# Reshaping a nanobody against a Clostridium Imm8 family immunity protein

The target, an Imm8 family immunity protein from Clostridium (possibly one domain of it): MMIKTFVKMMEEWGEDVDDFYVSYEVGIGPSEIKGAFEAFYLDIISPKRLERVLLNGGIIIPRGYMITSDFNVKEIENQINKIIKRCETKDLDDTYHNISKFLRWEEDSI

The starting nanobody, numbered sequentially along its chain: QVQLVESGGGLVQAEGSLRLSCLVSGDVSFGAAMGWYRQAPGKQREFVARISIGGSLIYADSVRGRFTISKDNSKKTLYLQMGSLQPEDTAVYYCRLNWERSYWGQGTQVTVSS

Modelled complex:
């Protein structure tokens, strides 16, 4: 299992470098099938931006979020690779269900 | 180059049936994940049904039991059999394929009248 694609879907930046909200589509699939992937969705949000999102009140359950003060694509990719390694099993669909606990799987449109 | 062409949409009365087809052209493996999405006017695009890389069939709750996804590898075609159609199923239906990148069709209109 490996990252096949890593596509920025949206980005919003404030005036400060630590004010951001960036969304990715991450393609994850078996190494044996070169082009094949399942799509997962990931939001990278800074604490400054998250605070403004929360001003409307309520509770956020942050599945598919990485919260960080420093936007670093290398570290984000490293975390995705750790998730993949932690979740990998002998069965492809079991692996994808395990990954879906951390990233939003394509079928999960909530 | 990969292209997806949807067909089989149209106008149908409530409780009716339609079968959508998505013809895949280009050099793509049939191990690719494939699926259907829909978008009603003024709404966000939503998931309908999918065949995973592992071959599992996955359905949105709103269509489970009424819709059946399938594919025919020899014809390079993905299908969506839609039964017990309701006005709420009215939307443009899109085919999606995940192979090296995500590919989308242009859509086919499904309209369910009362």
């Amino acid at each position: 299992m490996m990252i096949k694609t890593f596509v920025k879907m949206m980005e919003e930046w404030g005036e400060d470098v630590d004010d951001f909200y960036v969304s990715y589509e991450v393609g994850i699939g078996p190494s044996e099938i070169k082009g094949a992937f399942e799509a997962f969705y990931l939001d990278i949000i800074s604490p400054k931006r998250l605070e403004r999102v929360l001003l409307n009140g309520g509770i956020i359950i942050p599945r598919g979020y990485m919260i960080t003060s420093d936007f670093n694509v290398k570290e984000i990719e490293n975390q995705i690779n750790k998730i993949i390694k932690r979740c990998e099993t002998k069965d492809l669909d079991d692996t994808y269900h395990n990954i879906s606990k951390f990233l939003r799987w394509e079928e999960d449109s909530i | 180059q990969v292209q997806l062409v949807e067909s089989g949409g149209g106008l149908v009365q409530a409780e009716g049936s339609l079968r959508l087809s998505c013809l895949v052209s280009g050099d793509v493996s049939f191990g690719a994940a494939m699926g259907w999405y829909r978008q009603a006017p003024g709404k966000q695009r939503e998931f309908v049904a999918r065949i995973s890389i592992g071959g599992s069939l996955i359905y949105a709750d709103s269509v489970r039991g009424r819709f059946t996804i399938s594919k025919d590898n020899s014809k390079k075609t993905l299908y969506l059999q839609m039964g017990s159609l309701q006005p709420e199923d009215t939307a443009v239906y899109y085919c999606r394929l995940n192979w090296e990148r995500s590919y989308w069709g242009q859509g086919t209109q499904v309209t369910v009248s009362s």

All structures and binding outcomes here were computed, not measured.

## 1. Ser52→Asn

It would seem that Ser52→Asn, in the binder's CDR2, left predicted affinity about where it was. Serine had hydrogen-bonded to target Asp93, whereas asparagine only grazed that residue and its neighbours. Binder Ile53 gained packing against target Leu92, while binder Tyr37 and Arg96 lost theirs against target Glu106. The serine's bond appeared dispensable, and the starting design remained the reference, the best so far.

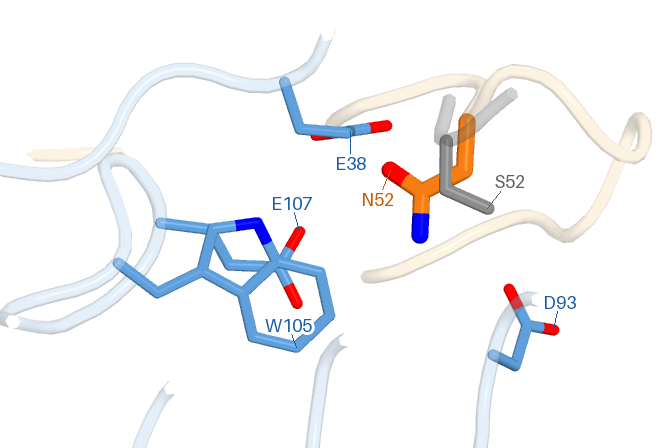
Ser52→Asn near target Glu38, Asp93, Trp105 and Glu107, with the old side chain gray, the new one orange and target residues blue. Throughout, dashed lines are the polar contacts of just the one model drawn; the description keeps to bonds found in a majority of the models.

## 2. Ala33→Ile and Ser56→Thr

Predicted affinity for Ala33→Ile in CDR1 with Ser56→Thr in CDR2: severely compromised. The alanine had lain at the edge of target Phe37 and Glu38, and the serine had hydrogen-bonded to target Asp93. Both replacements add a branch next to the backbone, which may have been awkward, but the variant had no reliable pose to check this against.

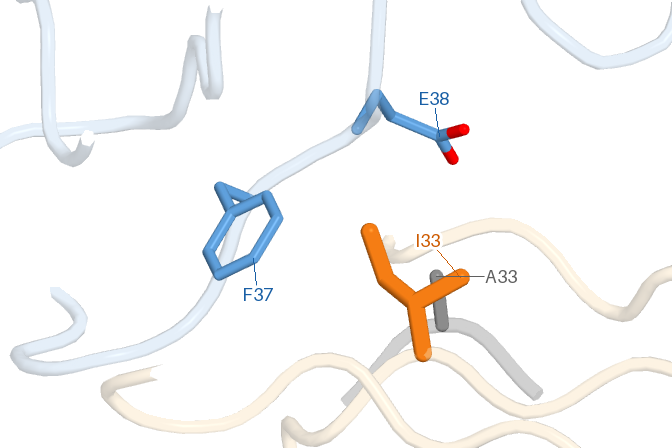
Ala33→Ile beside target Phe37 and Glu38.

## 3. Ser56→Pro and Glu100→Lys

The computed binding verdict on Ser56→Pro with Glu100→Lys, in CDR3, was much worse. No dependable complex emerged. Proline cannot reproduce the serine's hydrogen bond to target Asp93 and may have distorted CDR2. Glu100 had bonded to target Gly35 backbone to backbone, which lysine could in principle also do, but the two effects could not be separated.

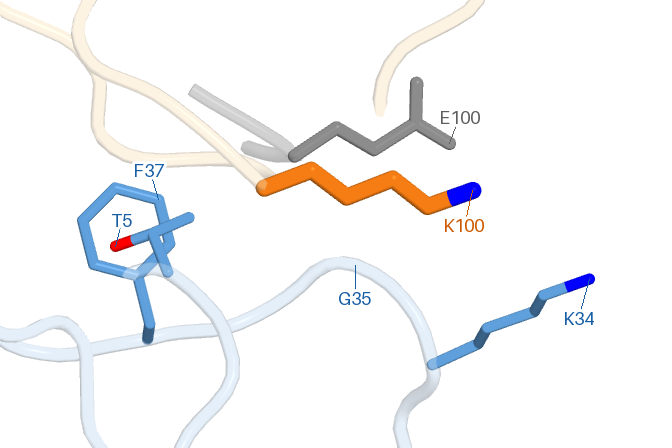
Glu100→Lys, laid onto the earlier design's pose, with target Thr5, Lys34, Gly35 and Phe37.

## 4. Asn98→Leu and Arg101→Trp

Asn98→Leu and Arg101→Trp, both in CDR3, seemed to leave predicted affinity far lower. Asn98 had packed against target Phe37 and hydrogen-bonded to Glu106, while Arg101 had only brushed that phenylalanine. The variant could not be placed with confidence. Leucine's inability to bond to the glutamate is one possible cause, and tryptophan's bulk another.

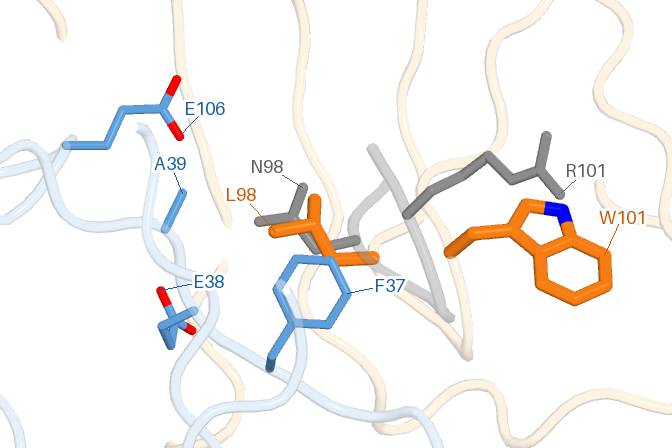
Asn98→Leu and Arg101→Trp with target Phe37, Glu38, Ala39 and Glu106.

## 5. Ser102→Asn

Modelled affinity for Ser102→Asn in CDR3: compromised. Asparagine kept the serine's hydrogen bond to target Glu25 and added packing against Phe37, and binder Arg50 gained contact with target Glu107. These contacts do not explain the decline.

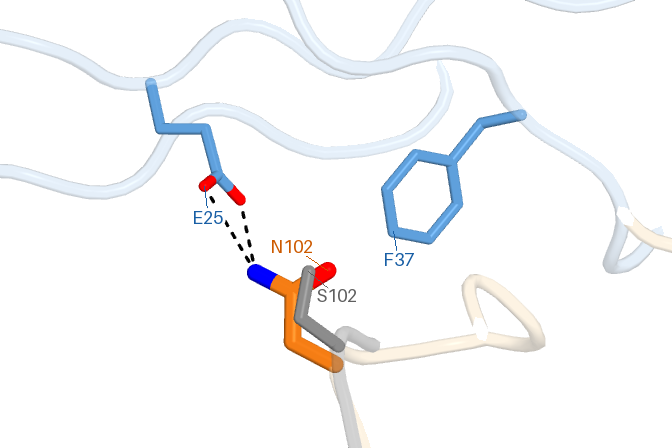
Ser102→Asn with target Glu25 and Phe37.

## 6. Ser52→Asp and Ser102→Asn

The verdict on Ser52→Asp with Ser102→Asn was a steep fall in predicted binding. The serines had bonded to target Asp93 and Glu25, respectively, and the variant yielded no trustworthy pose. Asn102 alone had cost less, so the aspartate probably added harm, plausibly through repulsion from target Asp93 and Glu38.

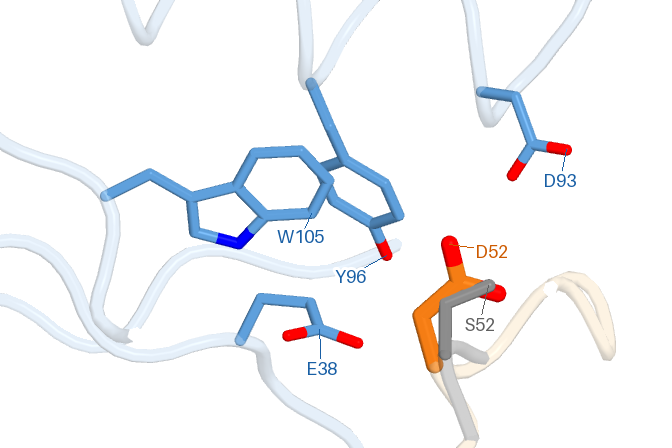
Ser52→Asp among target Glu38, Asp93, Tyr96 and Trp105.

## 7. Arg50→Tyr

It would seem that Arg50→Tyr, in CDR2, lowered predicted affinity. Arginine had formed a salt bridge with target Glu38 and rested against Trp105 and Glu106. Tyrosine offered Glu38 a neutral hydrogen bond and packed against it and Glu107, while binder Asn98 lost its bond to target Glu106. Removing a positive charge from this acidic patch was the likely cost.

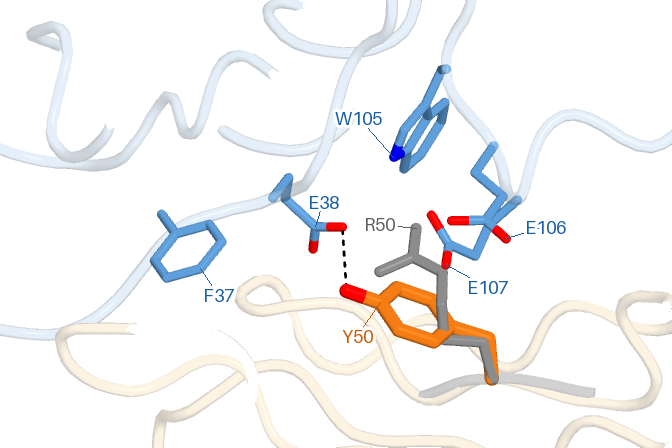
Arg50→Tyr with target Phe37, Glu38, Trp105, Glu106 and Glu107.

## 8. Ala33→Arg and Arg50→His

Expected affinity for Ala33→Arg with Arg50→His: essentially unaltered. Histidine gave up the salt bridge to target Glu38 and hydrogen-bonded to Glu107, while the new Arg33 bridged to target Glu38, Glu106 and Glu107. Binder Ile53 lost its backbone bond to target Glu38, and binder Asn98 gained a bond to the backbone of target Phe37. One arginine apparently stood in for the other, suggesting that the charge mattered more than its point of attachment. The reference stayed unchanged.

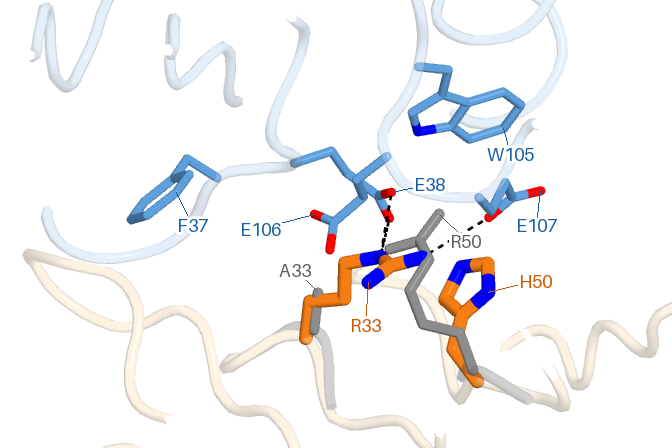
Ala33→Arg and Arg50→His with target Phe37, Glu38, Trp105, Glu106 and Glu107.

## 9. Gly54→Glu

Predicted binding with Gly54→Glu in CDR2 worsened sharply, and no convincing pose was found. The glycine had sat just within reach of target Asp93. Glutamate may have been repelled there, or the loop may have needed glycine's small size and backbone freedom.

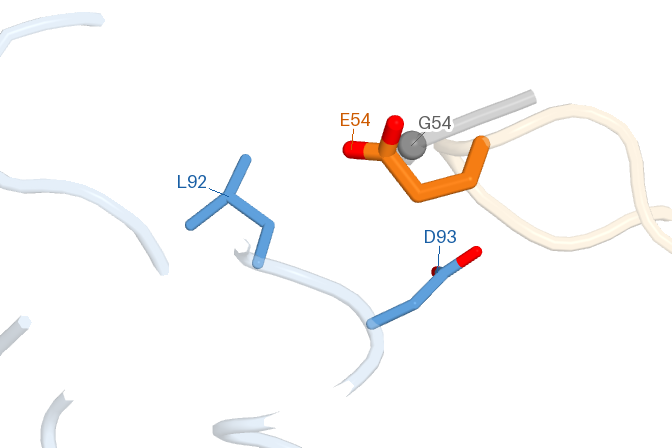
Gly54→Glu near target Leu92 and Asp93.

## 10. Ala33→Pro and Trp99→Tyr

Ala33→Pro with Trp99→Tyr, in CDR3, appeared to raise predicted affinity. Proline packed against target Phe37 and Glu38, which alanine had scarcely reached. Tryptophan had covered Ile33, Gly35 and Ala36 in a target loop, whereas tyrosine lay against Gly35 alone. Proline may have filled a gap and stiffened CDR1, though neither replacement was tested by itself. This variant became the reference.

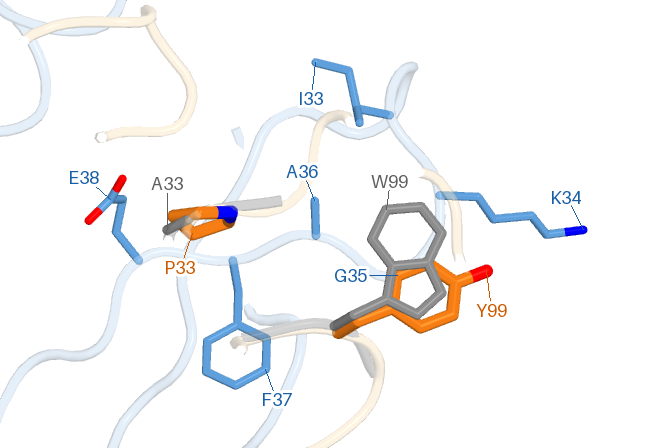
Trp99→Tyr and Ala33→Pro along target Ile33, Lys34, Gly35, Ala36, Phe37 and Glu38.

## 11. Ser56→Arg and Ile58→Thr

Computed affinity for Ser56→Arg with Ile58→Thr, both in CDR2: improved. In place of serine's hydrogen bond to target Asp93, arginine formed salt bridges with Asp93 and Glu107. Threonine retained isoleucine's packing against target Glu107 and added a hydrogen bond. Binder Arg50 also gained a salt bridge to target Glu106, though binder Pro33 and Tyr37 lost some packing. Both replacements plausibly suited the acidic surface, and both were carried into the new reference.

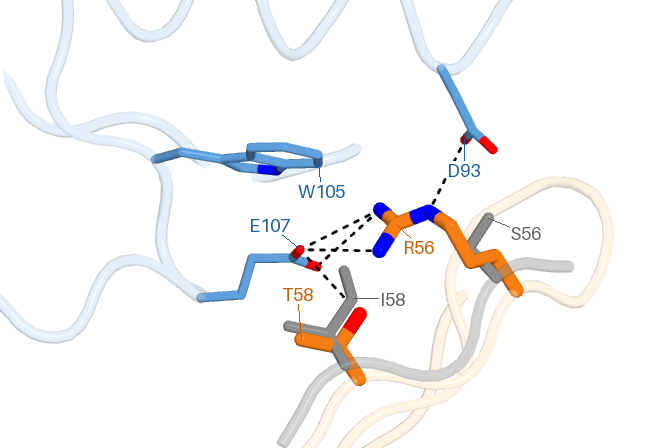
Ser56→Arg and Ile58→Thr with target Asp93, Trp105 and Glu107.

## 12. Pro33→Ala and Arg56→Lys

The modelled binding verdict on Pro33→Ala with Arg56→Lys was far worse. Alanine lost proline's packing against target Phe37. Lysine still touched target Asp93 but made neither of arginine's salt bridges, and binder Asn98 lost its bond to the backbone of target Phe37. Arginine's longer reach and broad guanidinium group may have mattered, but the loss of proline could equally have been responsible.

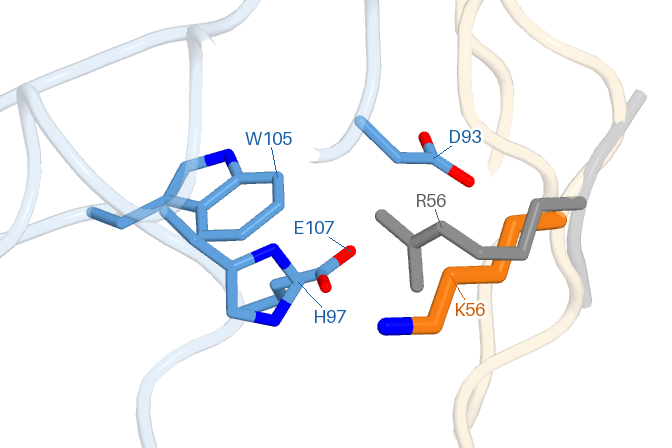
Arg56→Lys with target Asp93, His97, Trp105 and Glu107.

## 13. Tyr99→Asn

It would seem that Tyr99→Asn left predicted affinity much lower. Asparagine still packed against target Gly35 and even hydrogen-bonded to the backbone of Ala36, but binder Asn98 again lost its bond to target Phe37. Since tryptophan and tyrosine had both served here, an aromatic ring probably helped seat CDR3 against the target loop.

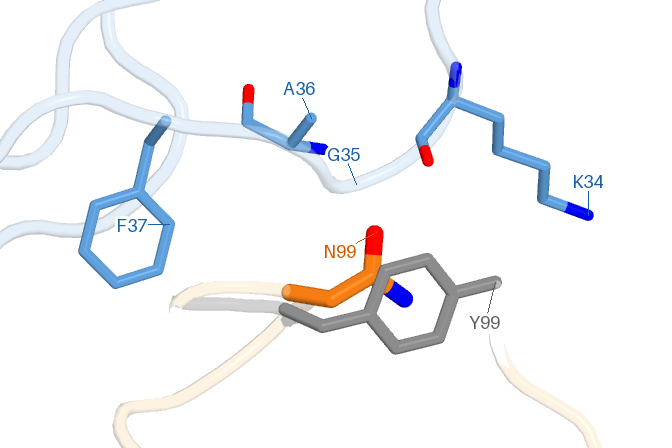
Tyr99→Asn with target Lys34, Gly35, Ala36 and Phe37.

## 14. Gly31→Arg and Thr58→Val

Predicted affinity for Gly31→Arg in CDR1 with Thr58→Val: about the same. Glycine had skimmed target Ala36, whereas arginine packed against target Ile33 without finding an acidic partner. Valine kept threonine's packing against target Glu107 but lost its hydrogen bond. Either both changes mattered little or they cancelled, and neither was kept.

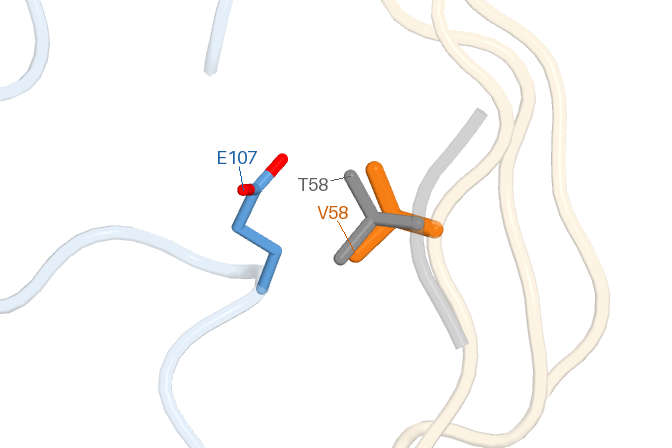
Thr58→Val beside target Glu107.

## 15. Ser52→Arg

The computed verdict on Ser52→Arg was improved binding. In the reference, serine now made only glancing contact with target Glu38 and Asp93. Arginine formed salt bridges with target Asp93 and Glu107 and packed against Trp105, although binder Ile53 lost contact with target Leu92. Charge complementarity would fit the whole series here: neutral asparagine changed little, aspartate probably hurt, and arginine helped. The variant became the reference.

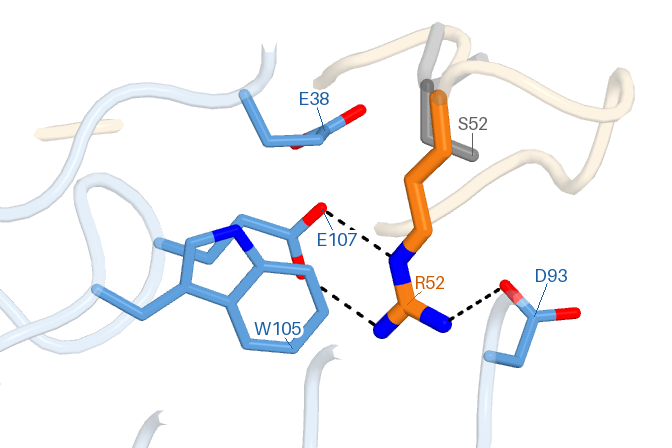
Ser52→Arg with target Glu38, Asp93, Trp105 and Glu107.

## 16. Arg50→Tyr and Asn98→Tyr

Arg50→Tyr with Asn98→Tyr seemed to leave predicted affinity far lower. Tyr50 hydrogen-bonded to target Glu38, but arginine's salt bridges to Glu38, Glu106 and Glu107 were gone. Tyr98, like asparagine, bonded to target Phe37 and Glu106, and it added packing against Ala39. Binder Arg96 lost its hydrogen bond to target Tyr41. The missing charge probably contributed, as in variant 7, while Tyr98's share remained unclear.

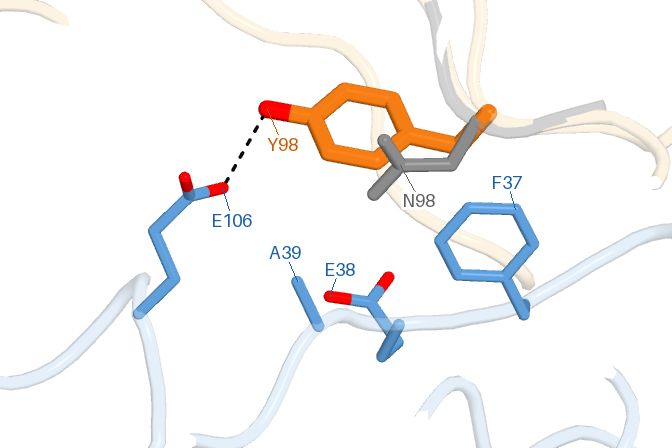
Asn98→Tyr with target Phe37, Glu38, Ala39 and Glu106.

## What the predictions favor

The best design was variant 15, carrying Ala33→Pro, Ser52→Arg, Ser56→Arg, Ile58→Thr and Trp99→Tyr. It had a confidently modelled interface and was predicted to bind far better than the start.

Its sequence: QVQLVESGGGLVQAEGSLRLSCLVSGDVSFGAPMGWYRQAPGKQREFVARIRIGGRLTYADSVRGRFTISKDNSKKTLYLQMGSLQPEDTAVYYCRLNYERSYWGQGTQVTVSS

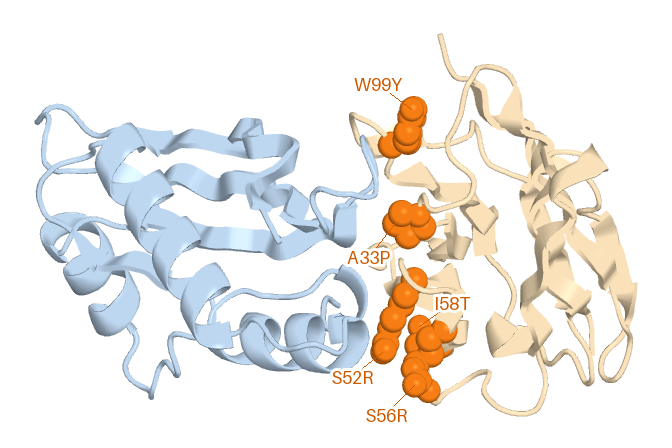
The final complex, with the target pale blue, the binder pale orange and side chains that differ from the start as orange spheres.

Above all, the predictions favor arginines facing the target's acidic residues. Binder Arg50 engaged target Glu38, Glu106 and Glu107, Arg52 engaged Asp93 and Glu107, and Arg56 paired with Asp93 in the final model. Binder Arg96, never varied, bridged to target Glu25 and Glu106.

Around these charges, they favor compact polar side chains at binder Asn98 and Ser102, with threonine at 58 suitable but perhaps not essential. The target's stretch from Gly35 to Glu38 seems to want close packing: proline at binder position 33, the unvaried Ile53, an aromatic ring at 99 and a backbone hydrogen bond from residue 100.

They disfavor acidic side chains at binder positions 52 and 54, removing Arg50 without supplying a nearby charge, and asparagine at 99 or 102. Lysine should not be assumed to replace arginine at 56, nor an extra contact to mean tighter predicted binding.